# Side-chain swaps in a minibinder against a Glossina BACK domain protein

The target is a BPM/SPOP BACK domain-containing protein from Glossina, possibly a single domain of it. Its binding site is a mostly helical surface of hydrophobic side chains mixed with polar and charged ones.

Target sequence: MYVMHVICSYALEDLKGMCENALDVTLSVEKAAETLVSADLHTATQLKAQSIIFIKTHLTDVMQTQGWQDVIRTHPDLIMEVSRAFAKQINL

Starting binder, 92 residues: NKEKKEKIKKKIEILKAVIRLAEMKLKGESEEKIIEEAKKIIKSLDKDDPDFEFLKKYLKSLIKNPIDYEKIFSIIFIFLIIIEKEKEKILQ

A model of the two together, with the target as the first chain:
């Protein structure tokens, strides 16, 4: 885990995919919001997309977590991005 | 099931209007303008739908000061869940 955080922080292009896969293994309802923020901060594009998919699949449970409520306050622009992505998929 | 599809389309229209409230806040528009738009949404709500009664309550609490992202995005994501569930019933 520590090595993965260091790799993500330095943004090494070849190792970025390995870091994204390792972080994906730790996705959970309780950590989804935190993982989304971390993926966005480190420009981990694949992990960010995977986090958004996970959040949509478990939205009822994720939105009840304190982490989700905290991210709405601290990163409303990121939450808007997620909202737009979900709304785009919802048209009849 | 034409009637159910029309109710879903109305909910999607309202969802887009609430997303616009979040966009206004992110762009730094005045709370007075956001409140004016929220009042327009309240006036457009169908009184017979219990989901709109929930929305009306949240929008009325939203127009009290201060306007916060937690209330706006809670409305957005609850409506996303409702619409997805209703779409699944039609497509099944």
């Amino acid at each position: 885990m520590y090595v993965m955080h260091v790799i993500c922080s330095y943004a090494l292009e070849d190792l970025k995919g390995m870091c994204e896969n390792a972080l994906d293994v730790t996705l959970s309802v309780e950590k989804a919001a935190e993982t989304l923020v971390s993926a966005d901060l480190h420009t981990a594009t694949q992990l960010k997309a995977q986090s958004i998919i996970f959040i949509k699949t478990h939205l009822t449970d994720v939105m009840q977590t304190q982490g989700w409520q905290d991210v709405i306050r601290t990163h409303p622009d990121l939450i808007m991005e997620v909202s737009r992505a979900f709304a785009k998929q919802i048209n009849l | 099931n034409k009637e159910k599809k029309e109710k879903i389309k109305k909910k999607i229209e309202i969802l887009k209007a609430v997303i616009r409230l979040a966009e206004m806040k992110l762009k730094g528009e005045s709370e007075e303008k956001i409140i004016e738009e929220a009042k327009k949404i309240i006036k457009s709500l169908d009184k017979d739908d219990p989901d709109f009664e929930f929305l009306k309550k949240y929008l009325k609490s939203l127009i009290k000061n201060p306007i916060d992202y937690e209330k706006i995005f809670s409305i957005i994501f609850i409506f996303l869940i409702i619409i997805e569930k209703e779409k699944e019933k039609i497509l099944q």

All structures and binding effects described here are computed, not measured.

Binder helix 4 lies against target residues including L59, M63, W68, I79, F86 and I90, while binder helix 1 meets target M80, R84 and the terminal L92. Each trial modifies the baseline, the best design so far. Swaps always refer to the binder, and target residues are labelled as such.

## Helix 1 and its neighbours

Trial 1 makes K9I+L26V in helix 1, where K9 touches target L92 and L26 rests on target P76, D77 and M80. With these swaps introduced, predicted affinity falls sharply. I9 keeps its contact, but V26 no longer reaches target P76, and binder I19 leaves target M80. Valine may be too short for this patch, although its effect is not isolated.

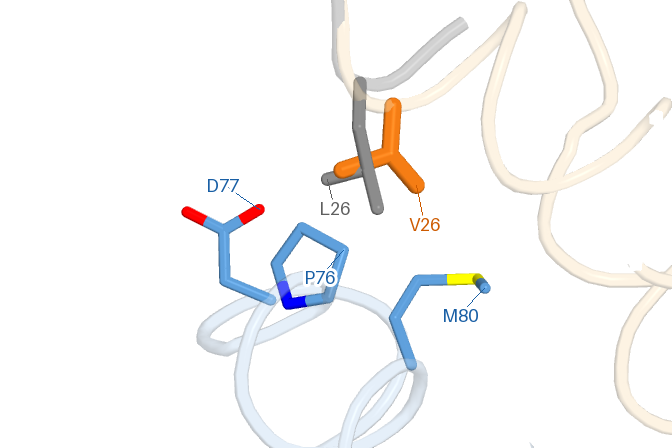
L26V beside target P76, D77 and M80, with the old side chain gray, the new one orange and target residues blue. Each close-up shows one of several predicted models, with close polar atoms joined by dashes; the description keeps to bonds found in a majority of the models.

Trial 2 tests I12V+A22G. Binder I12 only grazes target I90, N91 and L92, and A22 just brushes target M80. If the binder undergoes both swaps, the complex is predicted to form less readily. V12 settles on target I90, but packing against target M80, R84 and R73 thins elsewhere. Glycine's flexibility may loosen helix 1.

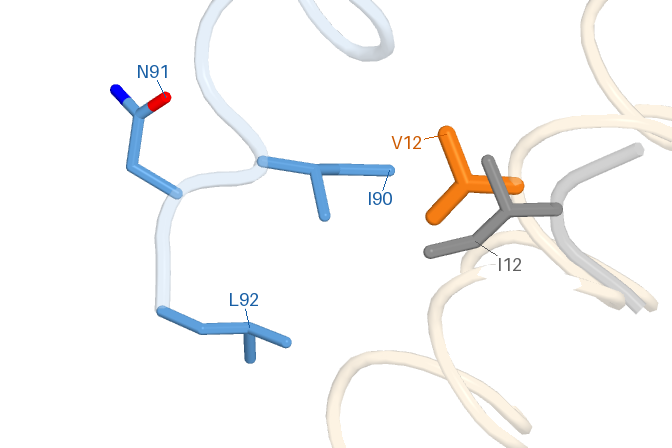
I12V with target I90, N91 and L92.

Trial 3, I12Q+L26F, replaces the isoleucine near the target's tail and the leucine on target P76, D77 and M80. Should this pair be adopted, the target is expected to be held far more weakly. Q12 hydrogen-bonds to the backbone of target I90 and F26 keeps the leucine's partners, yet binder I8, K9 and I19 lose their packing. The new side chains may disturb how helix 1 sits.

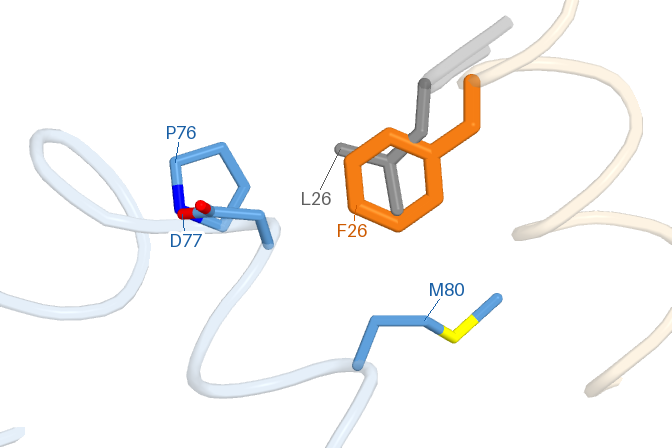
L26F with target P76, D77 and M80.

Trial 4 combines A22G+Y69E. A22 sits at the edge of target M80, and Y69, in helix 4, leans on target P76. With both in place, computed affinity drops steeply. No reliable bound arrangement emerges. Losing aromatic packing and making helix 1 more flexible could each contribute.

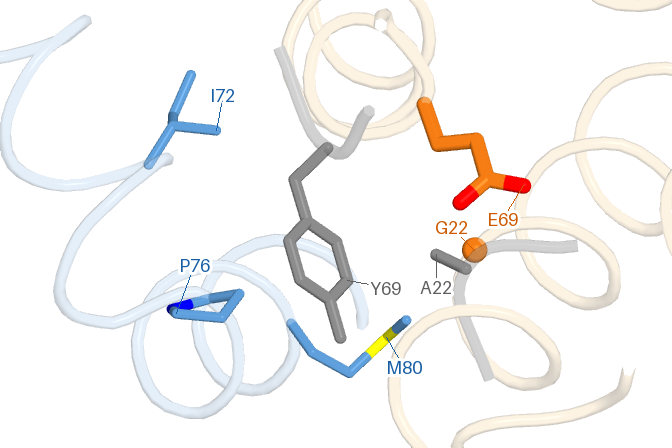
A22G+Y69E laid onto the baseline's pose, with target I72, P76 and M80.

Trial 5 makes E23Q+L26V. E23 packs against target M80 and forms a salt bridge with target R84, while L26 covers the adjoining patch around target P76. If the binder takes these swaps, the modelled complex forms much less readily. Its geometry is uncertain, but glutamine cannot form a salt bridge and valine has less reach, so neighbouring anchors plausibly weaken together.

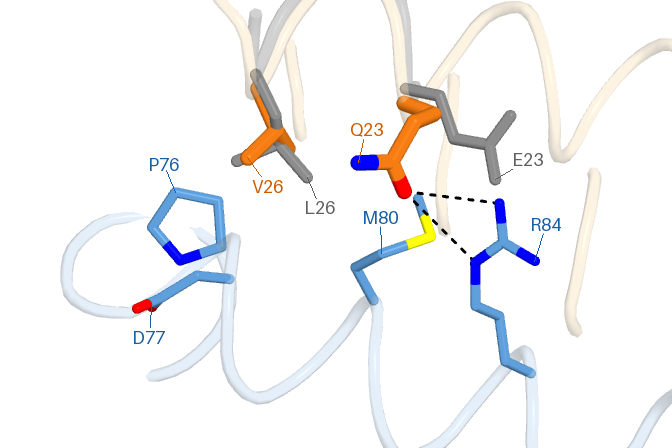
E23Q+L26V with target P76, D77, M80 and R84.

## The hydrophobic centre and flanking arginines

Trial 6 tests I12V+F77L. I12 skims the target's tail, whereas F77, in helix 4, nestles among target L59, M63, W68, I79, V82, S83 and F86. Should both be adopted, the predicted hold on the target is far weaker. The binder shifts, V12 meets target L92, and L77 retains only target L59, W68 and S83. Leucine probably underfills the space occupied by the ring.

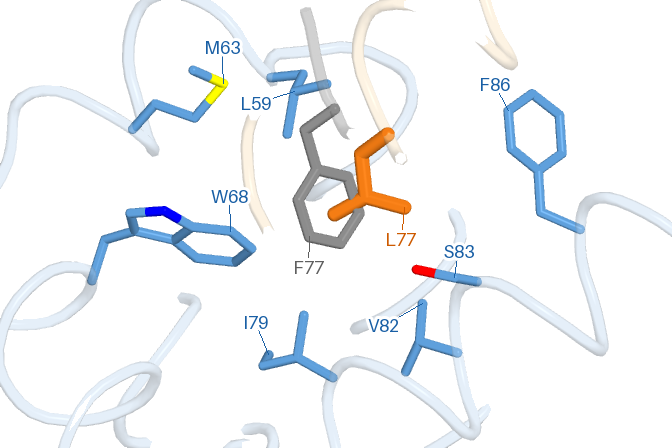
F77L with target L59, M63, W68, I79, V82, S83 and F86.

Trial 7, I12L+E70D, changes the same isoleucine and a helix 4 glutamate that both packs and pairs its charge with target R73. With these swaps introduced, predicted affinity falls. L12 rests on target I90, and D70 keeps the salt bridge without the packing. These modest changes do not reveal which swap is responsible.

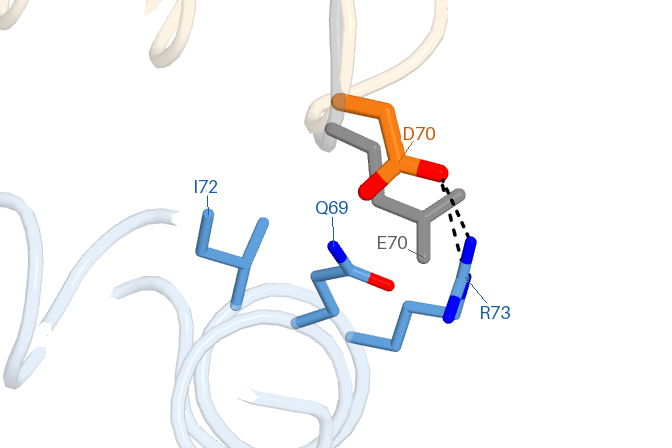
E70D with target Q69, I72 and R73.

Trial 8 makes F73A+I83M in helix 4. F73 covers target I72, P76, I79 and M80, and I83 touches target I90. If the binder undergoes both, the complex is expected to form far less readily. The binder cannot be placed with confidence. Removing a central ring is the likelier cause, though methionine may contribute.

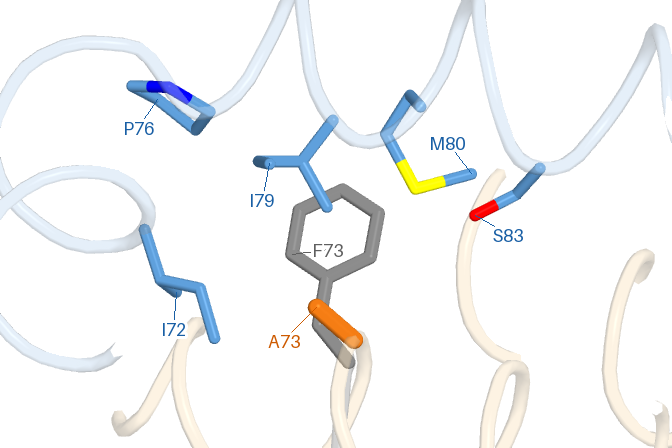
F73A with target I72, P76, I79, M80 and S83.

Trial 9 tests K16N+E23D in helix 1. K16 lightly contacts target N91, and E23 lies against target M80 and R84, forming a salt bridge with the latter. Should this pair be adopted, the target is predicted to be held more tightly, and the variant becomes the baseline. N16 grazes target A87, while D23 keeps the salt bridge but gives up the packing. The contacts do not explain the gain, although removing a lysine near target R84 might ease charge repulsion.

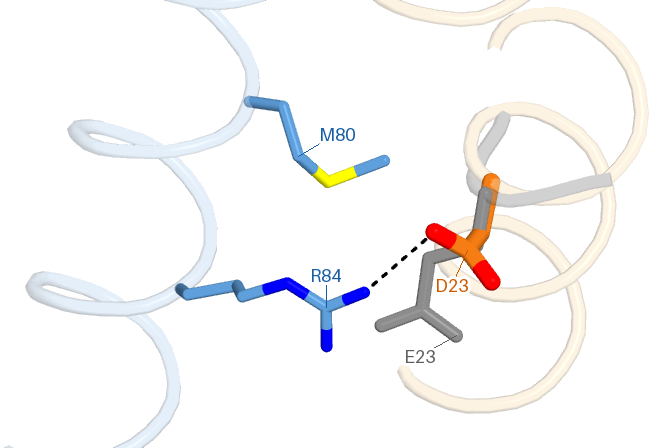
E23D with target M80 and R84.

## Along helix 4, from target Q69 to I90

Trial 10 applies I12E+I83V to the new baseline, in which both isoleucines press on target I90. With the pair introduced, computed affinity falls greatly. No dependable pose is found. A charge beside target I90 and a shorter side chain on it probably spoil its hydrophobic surroundings.

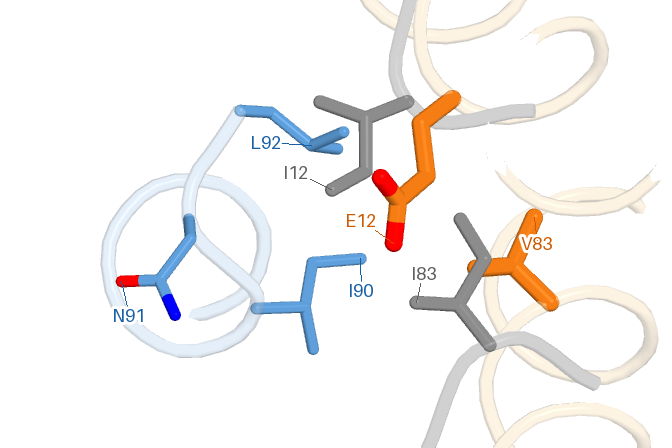
I12E+I83V with target I90, N91 and L92.

Trial 11 makes E29A+S74N. E29 lies in a loop without lasting target contact, and S74, in helix 4, only skims target M63 and Q69. If the binder takes both swaps, the complex is predicted to form more readily, so they join the baseline. N74 hydrogen-bonds to target Q69, binder Y69 gains packing on target I72, and A29 stays clear of the target. The longer amide's reach plausibly helps, but the loop swap may also matter.

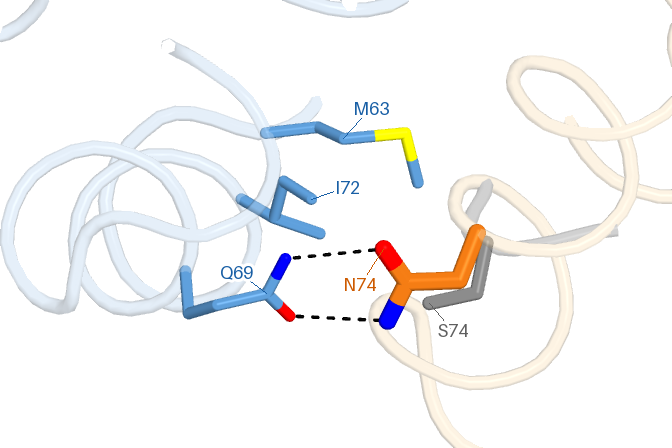
S74N with target M63, Q69 and I72, the old binder laid onto the new pose.

Trial 12 tests Y69H+I81V. Y69 now rests on target I72 and P76, and I81 on target L59 and T60. Should these be adopted, the target is expected to be held much more weakly. H69 keeps its partners and adds a hydrogen bond to the backbone of target I72, while V81 loses target T60. Binder E70 loses its salt bridge, and binder K27 approaches the like-charged target R84. These wider changes may outweigh the new bond.

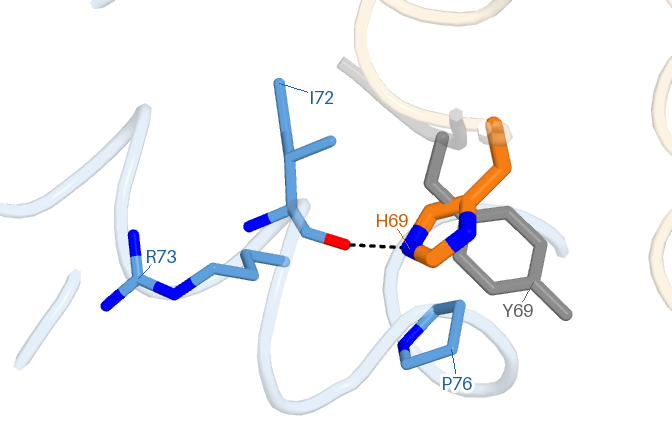
Y69H with target I72, R73 and P76.

Trial 13, I81V+K87Q, again shortens the isoleucine on target L59 and T60. K87 hydrogen-bonds to the backbone of target I90 and N91 and lies against target I90 and L92. With these swaps introduced, predicted affinity holds about steady, and the baseline stays. V81 keeps only target L59, and Q87 scarcely reaches target I90. The lost contacts appear dispensable, which points to Y69H as the likelier problem in trial 12.

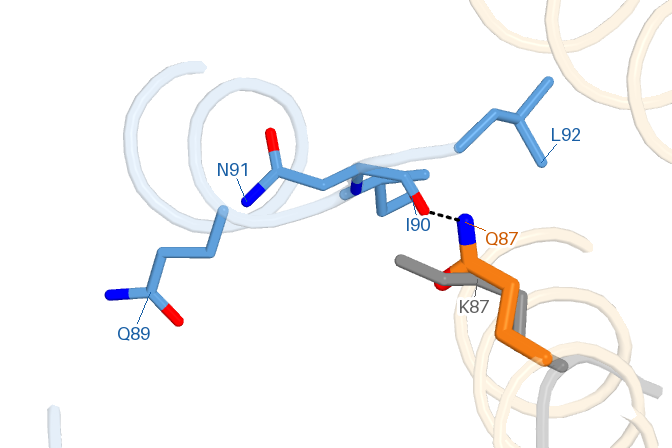
K87Q with target Q89, I90, N91 and L92.

Trial 14 makes L80I+E84Q. L80 contacts target F86 and I90, while E84 touches target I90 and forms a salt bridge with target K56. If the binder undergoes both, the modelled complex forms less readily. I80 adds target L59 to its partners, but Q84 loses the salt bridge, and binder I19 and Y69 lose some packing. Either the missing charge or isoleucine's different branching could be responsible.

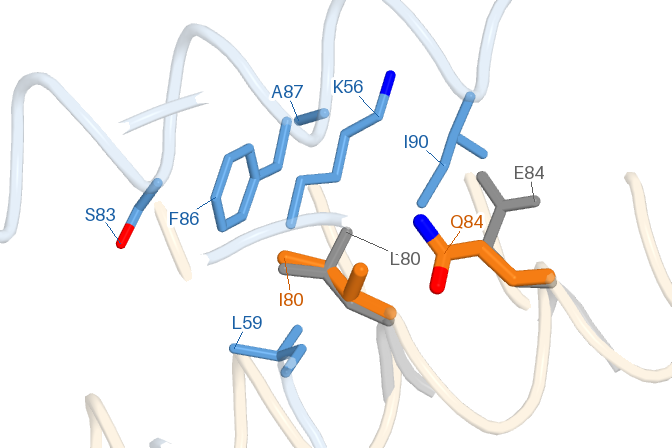
L80I+E84Q with target K56, L59, S83, F86, A87 and I90.

## Helix 3 and the margins of helix 4

Trial 15 tests D51S+K89A, in helices 3 and 4 respectively, where neither residue contacts the target consistently. Should the pair be adopted, the predicted hold on the target weakens. The new residues also stay off the target. Binder I78 gains target M63, while binder L15, I19 and Y69 lose packing, suggesting an indirect effect through the binder's own structure.

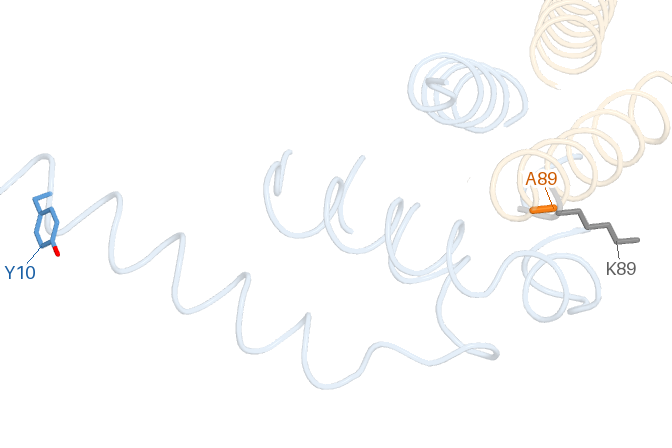
K89A with target Y10.

Trial 16 makes F52Y+N74S. F52, in helix 3, has no regular target partner, and N74 hydrogen-bonds to target Q69. With both introduced, computed affinity declines. Y52 remains off the interface, and S74 loses the bond, merely brushing target M63. Together with trial 11, this supports a role for asparagine, although neither trial changes it alone.

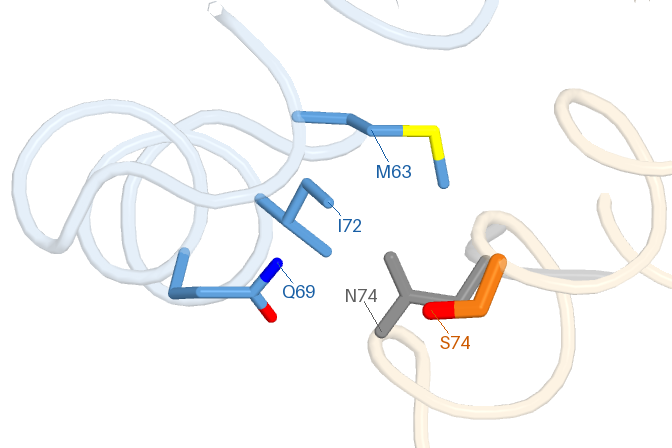
N74S with target M63, Q69 and I72.

Trial 17 combines L55D+E70G. L55, in helix 3, makes no persistent target contact, whereas E70 lies against target I72 and R73 and forms a salt bridge with the arginine. If the binder takes these swaps, the complex is predicted to form about as readily, and they are not kept. D55 stays off the target, G70 only grazes target I72, and the salt bridges to target R73 and K56 both disappear. Neither bridge seems essential, so lost charge alone may not explain trial 14.

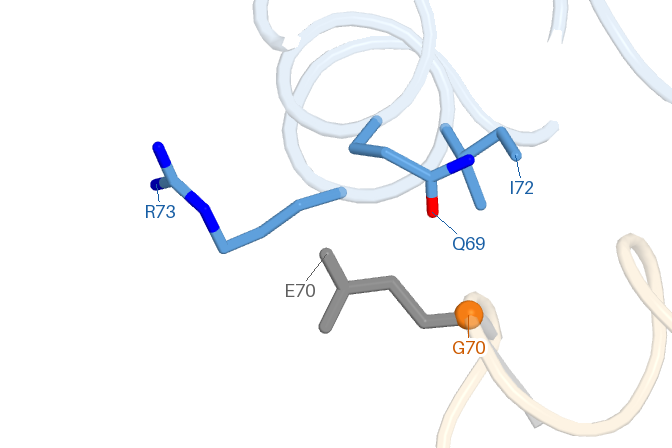
E70G with target Q69, I72 and R73.

Trial 18 tests F54I+I78F. F54, in helix 3, has no stable target contact, and I78 just reaches target M63. Should both be adopted, the target is expected to be held about equally tightly, leaving the baseline unchanged. I54 gains no partner, F78 remains marginal, and binder E84 loses its salt bridge. The larger ring apparently finds no extra surface to cover.

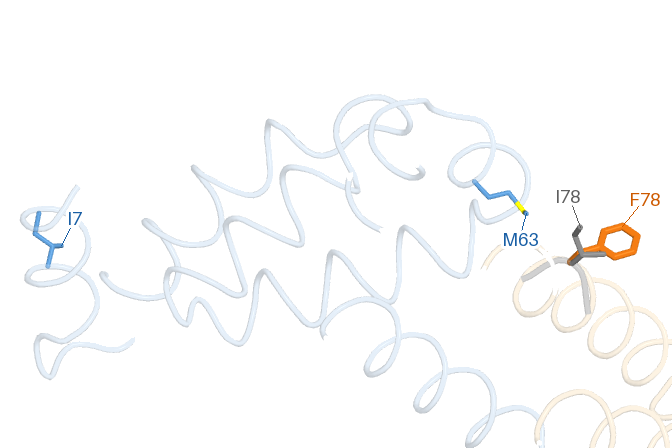
I78F with target I7 and M63.

## The whole interface

The best design is that of trial 11, carrying K16N+E23D+E29A+S74N. It is predicted to bind better than the starting design, and its interface is modelled with confidence.

Final sequence: NKEKKEKIKKKIEILNAVIRLADMKLKGASEEKIIEEAKKIIKSLDKDDPDFEFLKKYLKSLIKNPIDYEKIFNIIFIFLIIIEKEKEKILQ

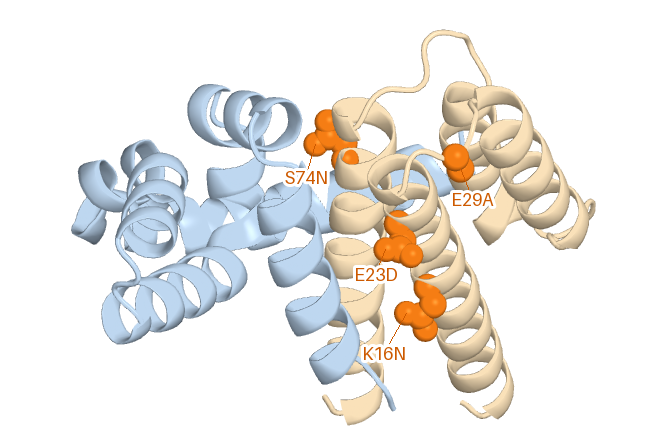
The final complex, with the target pale blue, the binder pale orange and the side chains of K16N+E23D+E29A+S74N as orange spheres.

The predictions favor a hydrophobic face on binder helix 4, with large rings at its centre: F73 over target I72, P76, I79 and M80, and F77 against target L59, M63, W68 and I79. Binder Y69 and L26 flank target P76, and binder I19 rests on target M80. Aliphatic side chains at binder positions 12, 15, 80 and 83 surround target I90.

Around this core, the predictions favor an acid at binder position 23 facing target R84, and an asparagine at 74 reaching target Q69. These come with binder N16 and A29, and since all swaps are paired, individual credit remains an inference. Binder positions 70, 78, 81 and 87 each tolerate a swap in at least one pairing.

The changes to avoid, by these predictions, are shrinking the central rings, replacing binder I12, L26 or Y69, placing glycine at 22, and combining L80I+E84Q. An added hydrogen bond does not ensure a gain when packing is lost elsewhere, and swaps away from the interface can still weaken predicted binding.